The target was an RNA 2',3'-cyclic phosphodiesterase from an unclassified Candidatus Omnitrophota bacterium.

Target sequence: MRAFIAVEIDHQAKQKISELILQLKKSNADVKWVTEDQMHFTLKFLGNIDKDKVRGISDSISSVSDNFNSFKIAFSRIGAFPSLNHPAVIWLGIDKGAESLKMLNEKIEAALEKSGFERESREFKPHLTLGRVRSDKNMLGLTKLLKETAFCLRNDVQINKLTLFQSNLSPKGATYSILLQKYLQNI

Starting minibinder sequence: MIKLSELSPDEAFELAADAKKYFSSDGELSSFYLWLMKDYGDNGEFSFGNIAELVEKFKKSRQ

Modelled complex:
């Protein structure tokens, strides 16, 4: 099975991000936009794993969640990789809570390394993916909307759990099943 | 191996991020990504471990 570890956001945040995506769709650009089920912060891809690995992964996640406090995040601005002028992947940035997400990622990397998973060599950059560009259709309209469209949530978003997802691949995109969830500490 | 049509949003981000070190400009990196989506499409398979090979194929296609 294909699996990854992520943190989820609340339903109201997902609805507001969906409203943002509807605005960006007005570009008529060729973008594969995320669905609400795909709105999360991926901490670590595990690749293709055997079912017998899930218990060990669960123990690793628990070792992190038992010793990490819940925290809040706030979204910053719309960005794009490699840039707003040359968008290939469109994302929503993090201001408040970015360092907590980075620390959580490092704890997960360390715990999974003890279980035999390779560390990610690239720097972890907290972001929420909004979509991937598939062609240059209406690219100028897309770049204009990315630069002009504002996004603001009324409240900070609480991060209170770690989730192990199974990724189910299809021609229409990925769908996710929850394998397990572990709650962070409330202090 | 994954088909490009089967990429999750986060896998698409990781692919773009993995390729960055092979390009000196954002425009060229974006062109590589769009080449993958258009020309390598549903007919191609890859792994994150072979991104350097894909970059070499792209660069040869631009002679």
């Amino acid at each position: 099975m294909r699996a990854f570890i992520a943190v989820e956001i609340d339903h109201q945040a997902k609805q507001k991000i969906s409203e943002l995506i509807l605005q960006l769709k007005k570009s008529n650009a060729d973008v594969k936009w995320v669905t609400e089920d795909q709105m999360h912060f991926t901490l670590k891809f595990l690749g293709n794993i055997d079912k017998d690995k899930v218990r060990g992964i669960s123990d690793s996640i628990s070792s992190v969640s038992d010793n990490f406090n819940s925290f809040k995040i706030a979204f910053s601005r719309i960005g794009a990789f490699p840039s707003l002028n040359h968008p290939a992947v469109i994302w929503l940035g993090i201001d408040k809570g970015a360092e907590s997400l980075k620390m959580l990622n490092e704890k997960i990397e360390a715990a999974l390394e003890k279980s035999g998973f390779e560390r990610e060599s690239r720097e972890f950059k907290p972001h929420l993916t909004l979509g991937r560009v598939r062609s240059d259709k209406n690219m100028l309209g897309l770049t204009k909307l990315l630069k002009e469209t504002a996004f603001c949530l009324r409240n900070d978003v609480q991060i209170n759990k770690l989730t192990l997802f199974q990724s189910n691949l299809s021609p229409k995109g990925a769908t996710y099943s929850i394998l397990l969830q572990k709650y962070l500490q409330n202090i | 191996m994954i088909k490009l049509s089967e990429l999750s949003p986060d896998e698409a981000f990781e692919l773009a991020a993995d390729a960055k070190k092979y390009f000196s400009s954002d425009g060229e990196l974006s062109s590589f990504y769009l080449w993958l989506m258009k020309d390598y499409g549903d007919n191609g398979e890859f792994s994150f471990g072979n991104i350097a090979e894909l970059v070499e194929k792209f660069k040869k296609s631009r002679q």

All structures and effects described here came from calculations on the modelled interface, and none was measured experimentally.

The first design made the swap E14D in helix 1 of the binder. E14 lay against the target's F45 and formed a salt bridge with its R122, but also sat near the like charge of its E120. Predicted binding was essentially unchanged, and the starting design remained the reference. D14 only rested against R122, so escaping the repulsion may have offset the loss of the salt bridge and the F45 contact.

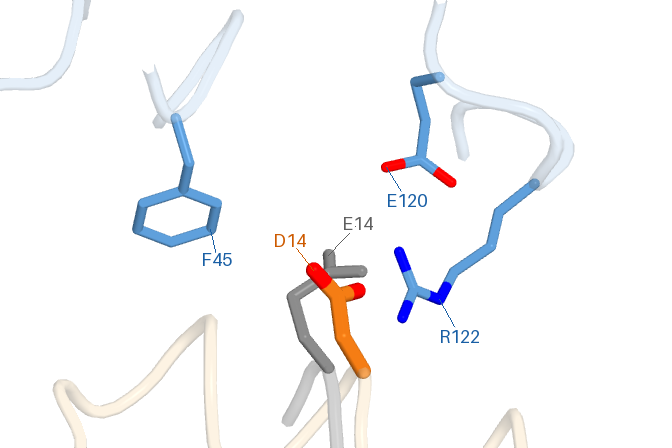
E14D beside target F45, E120 and R122, with the old side chain gray, the new one orange and target residues blue. Here and below, any dashes link polar atoms that lie close in one sampled model; a bond that most other predictions lack is treated as absent in the text.

E11S and F13N were tried together in helix 1. E11 paired with the target's R2 and touched its F45, while F13 nestled among target F81, V89, W91 and H127. The design scored below the reference and could not be placed reliably on the target. Either removing the charge or putting a small polar residue into a largely hydrophobic pocket could have been responsible.

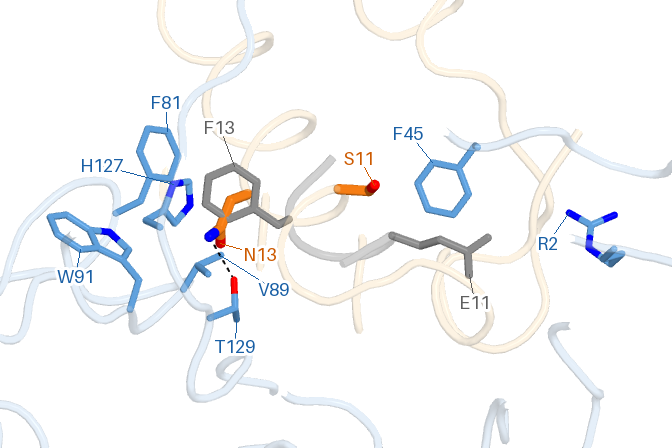
E11S and F13N with target R2, F45, F81, V89, W91, H127 and T129.

P9D replaced a helix 1 proline that contacted target V34, Q38 and T129. Predicted binding stayed about the same, and the swap was not kept. D9 leaned on the target's R132 instead, and binder D10 lost its hydrogen bond to target T129. The proline's particular contacts appeared to be replaceable.

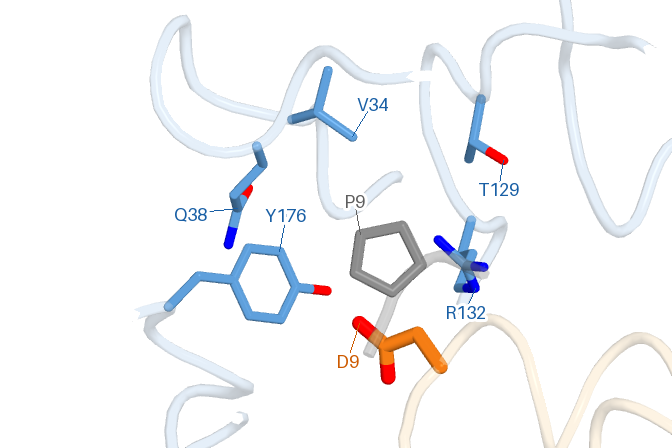
P9D with target V34, Q38, T129, R132 and Y176.

F46S changed a binder loop residue that had no consistent contact with the target. The calculation favored this design, and it became the reference. S46 also stayed clear of the target, but the binder shifted. The backbone of its E6 hydrogen-bonded to target R2 and its D10 formed a salt bridge with target R132, while its P9 moved from target V34 and Q38 to R132. The benefit was presumably indirect, since contacts at position 46 did not explain it.

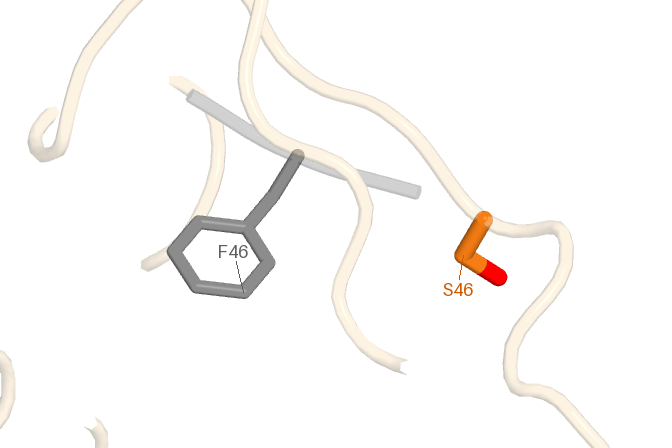
F46S, with the old binder laid onto the new pose and no target residue near enough to draw.

In helix 2, Y33E replaced a tyrosine that lay against the target's A88. The result was far inferior by the score, and the model gave no dependable binding position. Glutamate probably could not replace a ring on this nonpolar surface, where its charge would be costly to bury.

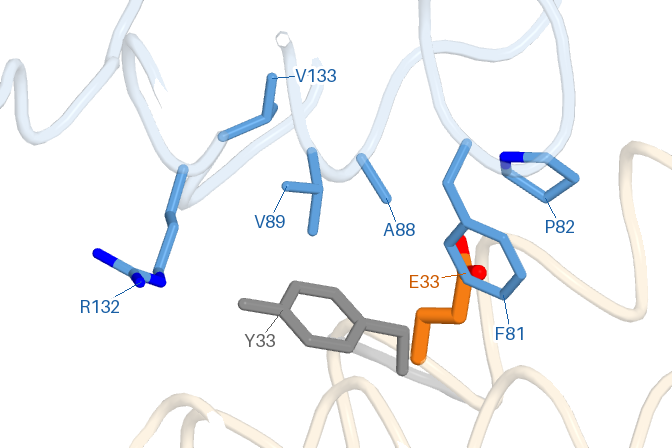
Y33E laid onto the earlier design's pose, with target F81, P82, A88, V89, R132 and V133.

P9D was next combined with F13V. In the reference, P9 touched target R132 and A174, and F13 touched target F81, V89 and H127. The pair was predicted to bind more weakly. D9 made a salt bridge with R132, while V13 kept F81 and V89 but did not reach H127. Because P9D had been neutral in the starting design, an underfilled pocket at position 13 was the likelier cause, though F13V was not tested alone.

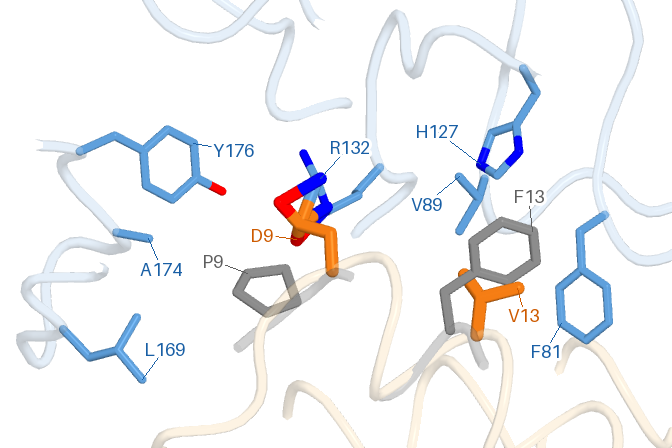
P9D and F13V with target F81, V89, H127, R132, L169, A174 and Y176.

S30L enlarged a helix 2 serine that sat against the target's P82 and H86. Predicted binding improved, and this design, which also carried F46S, became the reference. L30 spread over target H86, P87 and A88, probably burying nonpolar surface that serine was too small to cover. The binder shifted again, and its D10 traded the salt bridge with target R132 for hydrogen bonds to target T42 and T129.

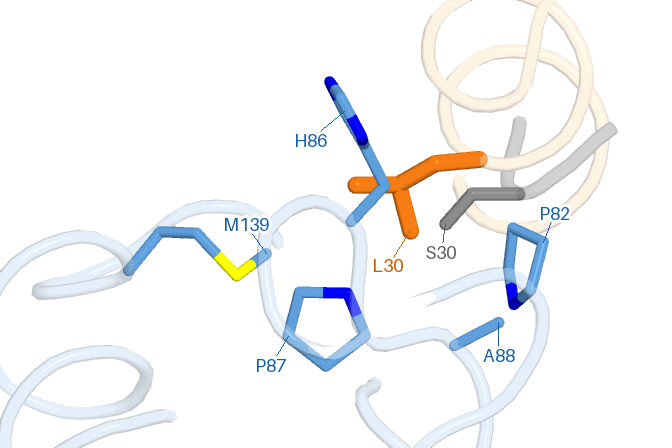
S30L with target P82, H86, P87, A88 and M139.

The next design paired I2K with D26Q. I2, in the binder's opening loop, only grazed target R2, and D26 in helix 2 lay against target P82 and H86. This combination scored far below the reference. K2 found no lasting partner, while Q26 kept the old contacts and added a hydrogen bond to target S83. In helix 1, however, F13 lost target W91 and E14 lost target F45. That loosening may have mattered, but it could not be assigned to either swap.

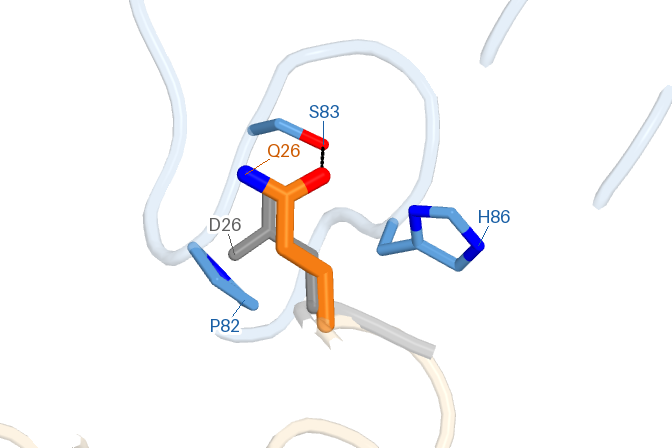
D26Q with target P82, S83 and H86.

S5F and L34A came together. S5, in the opening loop, just brushed target R132, whereas L34 in helix 2 ran along target V133, R134, S135 and D136. The calculation strongly disfavored the design and left its placement uncertain. Alanine probably gave up much of the surface that leucine had covered, although the bulky new F5 could also have interfered.

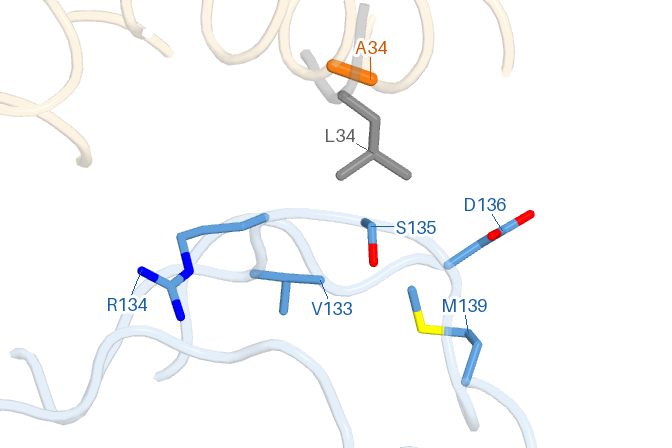
L34A with target V133, R134, S135, D136 and M139.

L30I exchanged the leucine covering target H86, P87 and A88 for its isomer. Predicted binding was greatly reduced. I30 still touched H86 and A88 but lost P87, and a new hydrogen bond from binder Y33 to the backbone of target V133 did not compensate. Isoleucine branches closer to the backbone, which may have fitted this surface or the helix poorly, though the drop was large for so small a change in contacts.

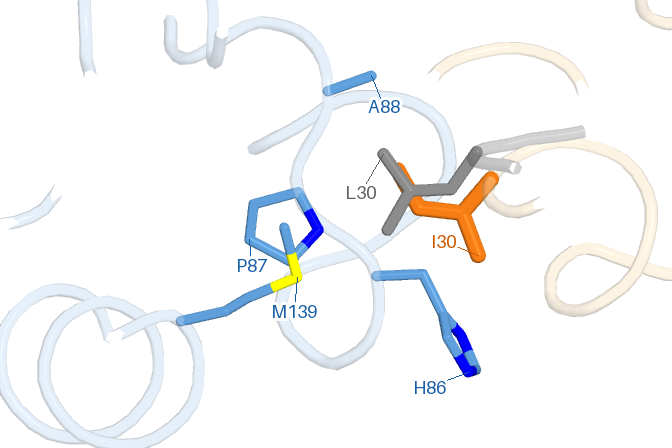
L30I with target H86, P87, A88 and M139.

A12T altered a helix 1 alanine that touched the target's R132. The design scored level with the reference and was not carried forward. T12 hydrogen-bonded to R132, and binder D42 gained salt bridges with target K32 and R134. These polar contacts may have been worth little more than the interactions with water that they replaced.

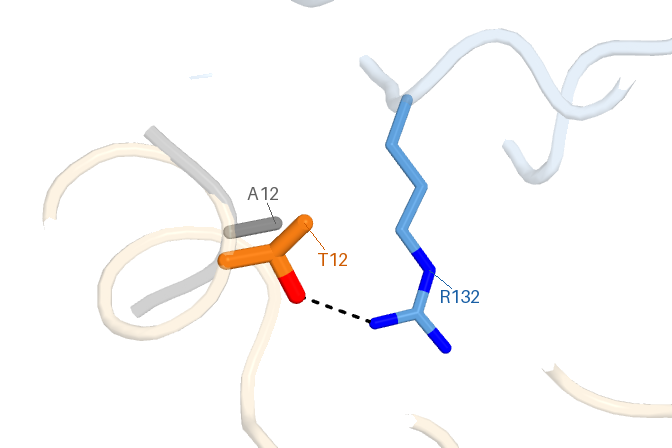
A12T with target R132.

M37F put a ring in place of the helix 2 methionine that lay along target R134. This design was inferior by the score. F37 contacted target R132 instead, suggesting that the rigid ring could not follow R134 as the flexible methionine had.

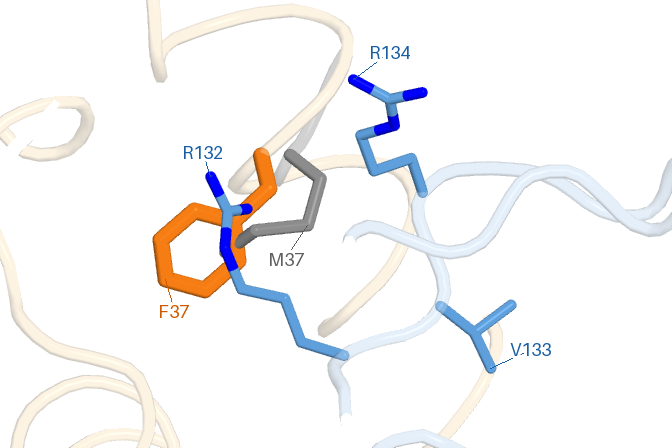
M37F with target R132, V133 and R134.

A17V and Y33H changed both helices at once. A17 made only glancing contact with target F81 and R122, and Y33 rested on target A88. The design was predicted to bind more tightly and became the reference, with both swaps retained. V17 settled against F81, and H33 kept the A88 contact while hydrogen-bonding to the backbone of target A88 and V133. Binder L34 also gained target M139, and binder D42 formed a salt bridge with target R134. Fuller coverage of F81 and a ring able to bond with the backbone were both plausible contributors, but their effects were not separated.

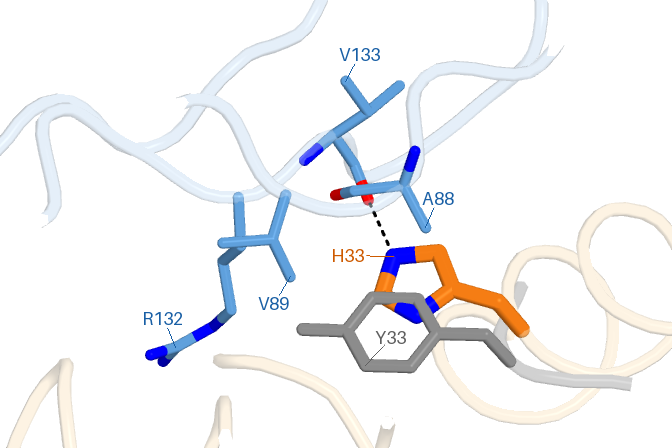
Y33H with target A88, V89, R132 and V133.

F13Y was then paired with the reversal V17A. F13 occupied the pocket of target F81, V89, W91 and H127, and V17 touched the same F81. Predicted binding was reduced. Y13 lost W91, and A17 contacted target R122 rather than F81. The added hydroxyl may have suited the pocket poorly, the smaller alanine may have left F81 less covered, or both.

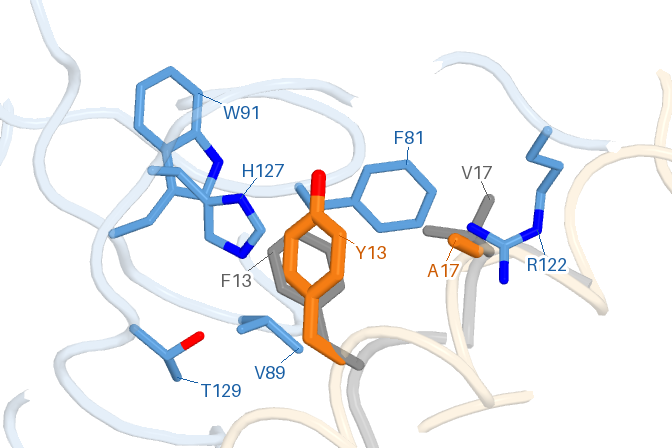
F13Y and V17A with target F81, V89, W91, R122, H127 and T129.

Another design combined I2V with M37L. I2 had no regular target partner, while M37 now lay against both R132 and R134 of the target. It scored well below the reference. V2 reached target L169, but L37 retained only R134, and binder L34 and D42 lost target M139 and K32, respectively. The losses around helix 2 pointed toward M37L, although this pair alone could not establish that.

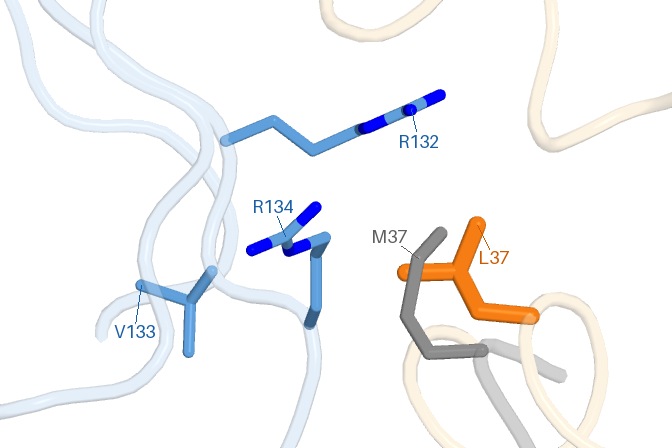
M37L with target R132, V133 and R134.

D26T and L34D both fell in helix 2, where D26 touched target P82 and H86, and L34 touched target S135, D136 and M139. The design was heavily disfavored by the calculation. The binder adopted a different pose, with T26 against target S170 and D34 in a salt bridge with target R2. In the original pose, an aspartate at 34 would have removed nonpolar contact and placed a like charge near target D136, which may have dislodged the helix. D26T could also have contributed.

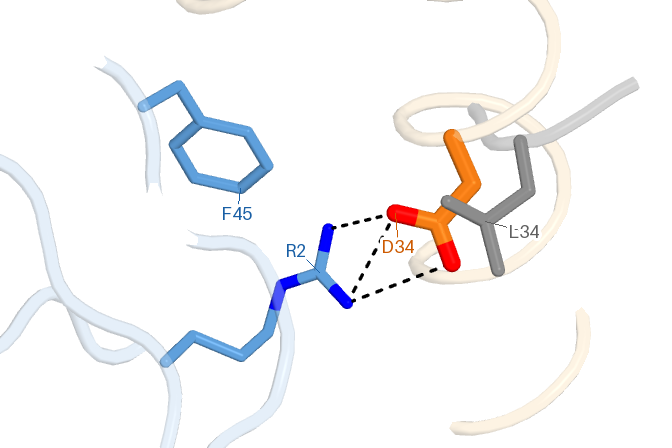
L34D with target R2 and F45, the old binder being laid onto the new pose.

E11Y and A16I added bulk to helix 1. E11 had its salt bridge with target R2 and its contact with target F45, and A16 sat against target F81. This design was predicted to bind much more weakly. Y11 and I16 still touched F45 and F81, respectively, but the salt bridge was gone, and binder D10 and E14 both came away from F45. The missing charge pair or crowding by either larger residue could have accounted for the drop.

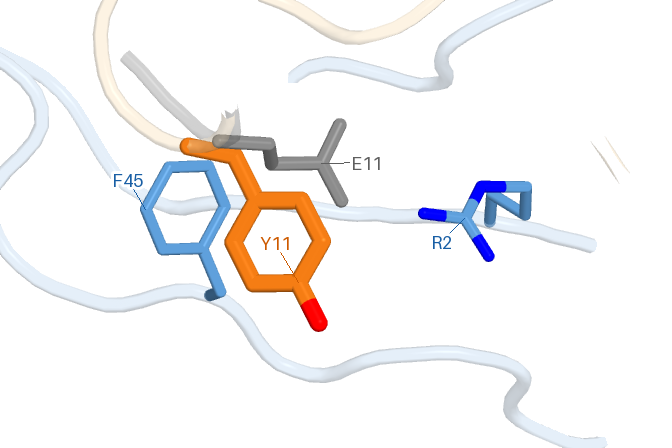
E11Y with target R2 and F45.

M37L was also made on its own, replacing the methionine that spanned target R132 and R134. Predicted binding fell sharply, so this swap was sufficient to explain the result of its pairing with I2V. L37 touched both arginines, but binder H33 lost its hydrogen bond to the backbone of target A88, and binder L34 and D42 again lost target M139 and K32. As with phenylalanine, a side chain less slender and flexible than methionine seemed to fit poorly, here disturbing its neighbors.

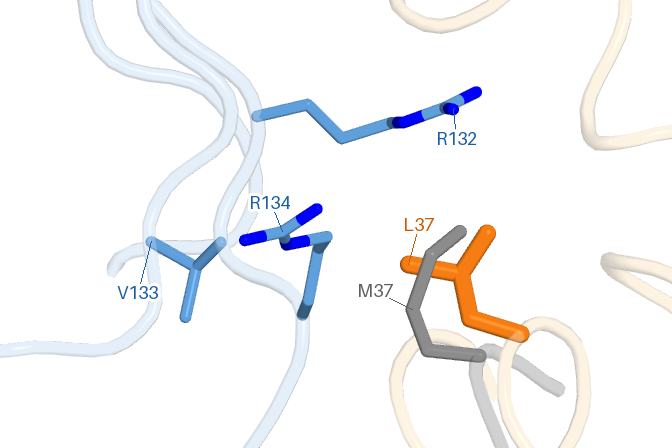
M37L with target R132, V133 and R134.

The best design overall carried A17V, S30L, Y33H and F46S. It scored far above the starting design, and its interface was predicted with confidence.

Final sequence: MIKLSELSPDEAFELAVDAKKYFSSDGELLSFHLWLMKDYGDNGESSFGNIAELVEKFKKSRQ

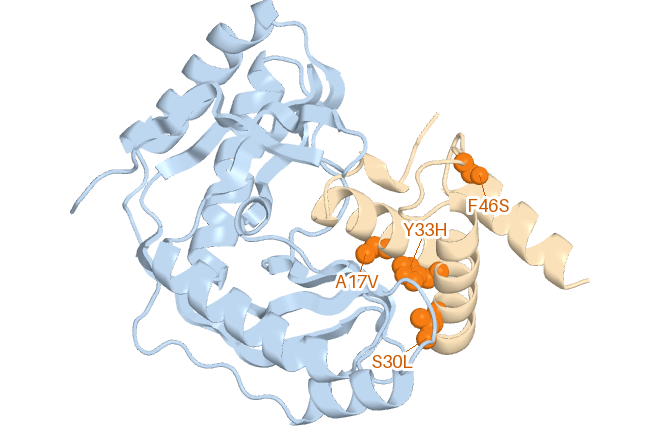
The final complex, with the target pale blue, the binder pale orange and side chains that differ from the start shown as orange spheres.

Overall, the predictions favored a binder that gripped the target's nonpolar surface around F81 and A88 with both helices. On helix 1, the best arrangement had F13 in the pocket of target F81, V89, W91 and H127, with A16 and V17 against F81. Beside these, binder D10 hydrogen-bonded to target T42 and T129, and binder E11, E14 and D18 paired with target R2 or R122. Every design that changed position 11 or 13 scored lower, though each carried another swap. Positions 9, 12 and 14 tolerated the swaps tried singly, without gain.

On helix 2, the calculation preferred leucine at 30 over target H86, P87 and A88, and methionine at 37 along target R132 and R134. The best design also had histidine at 33, bonding to the target backbone, and leucine at 34, reaching target M139. In the following loop, binder D42 paired with the same arginines, and serine was favored over phenylalanine at 46, away from the interface. The clearest choices to avoid were isoleucine at 30, glutamate at 33, and leucine or phenylalanine at 37, with paired swaps also arguing against a small or acidic residue at 34. Side-chain shape mattered to the predictions as much as hydrophobicity, and extra polar contacts did not by themselves ensure a better score.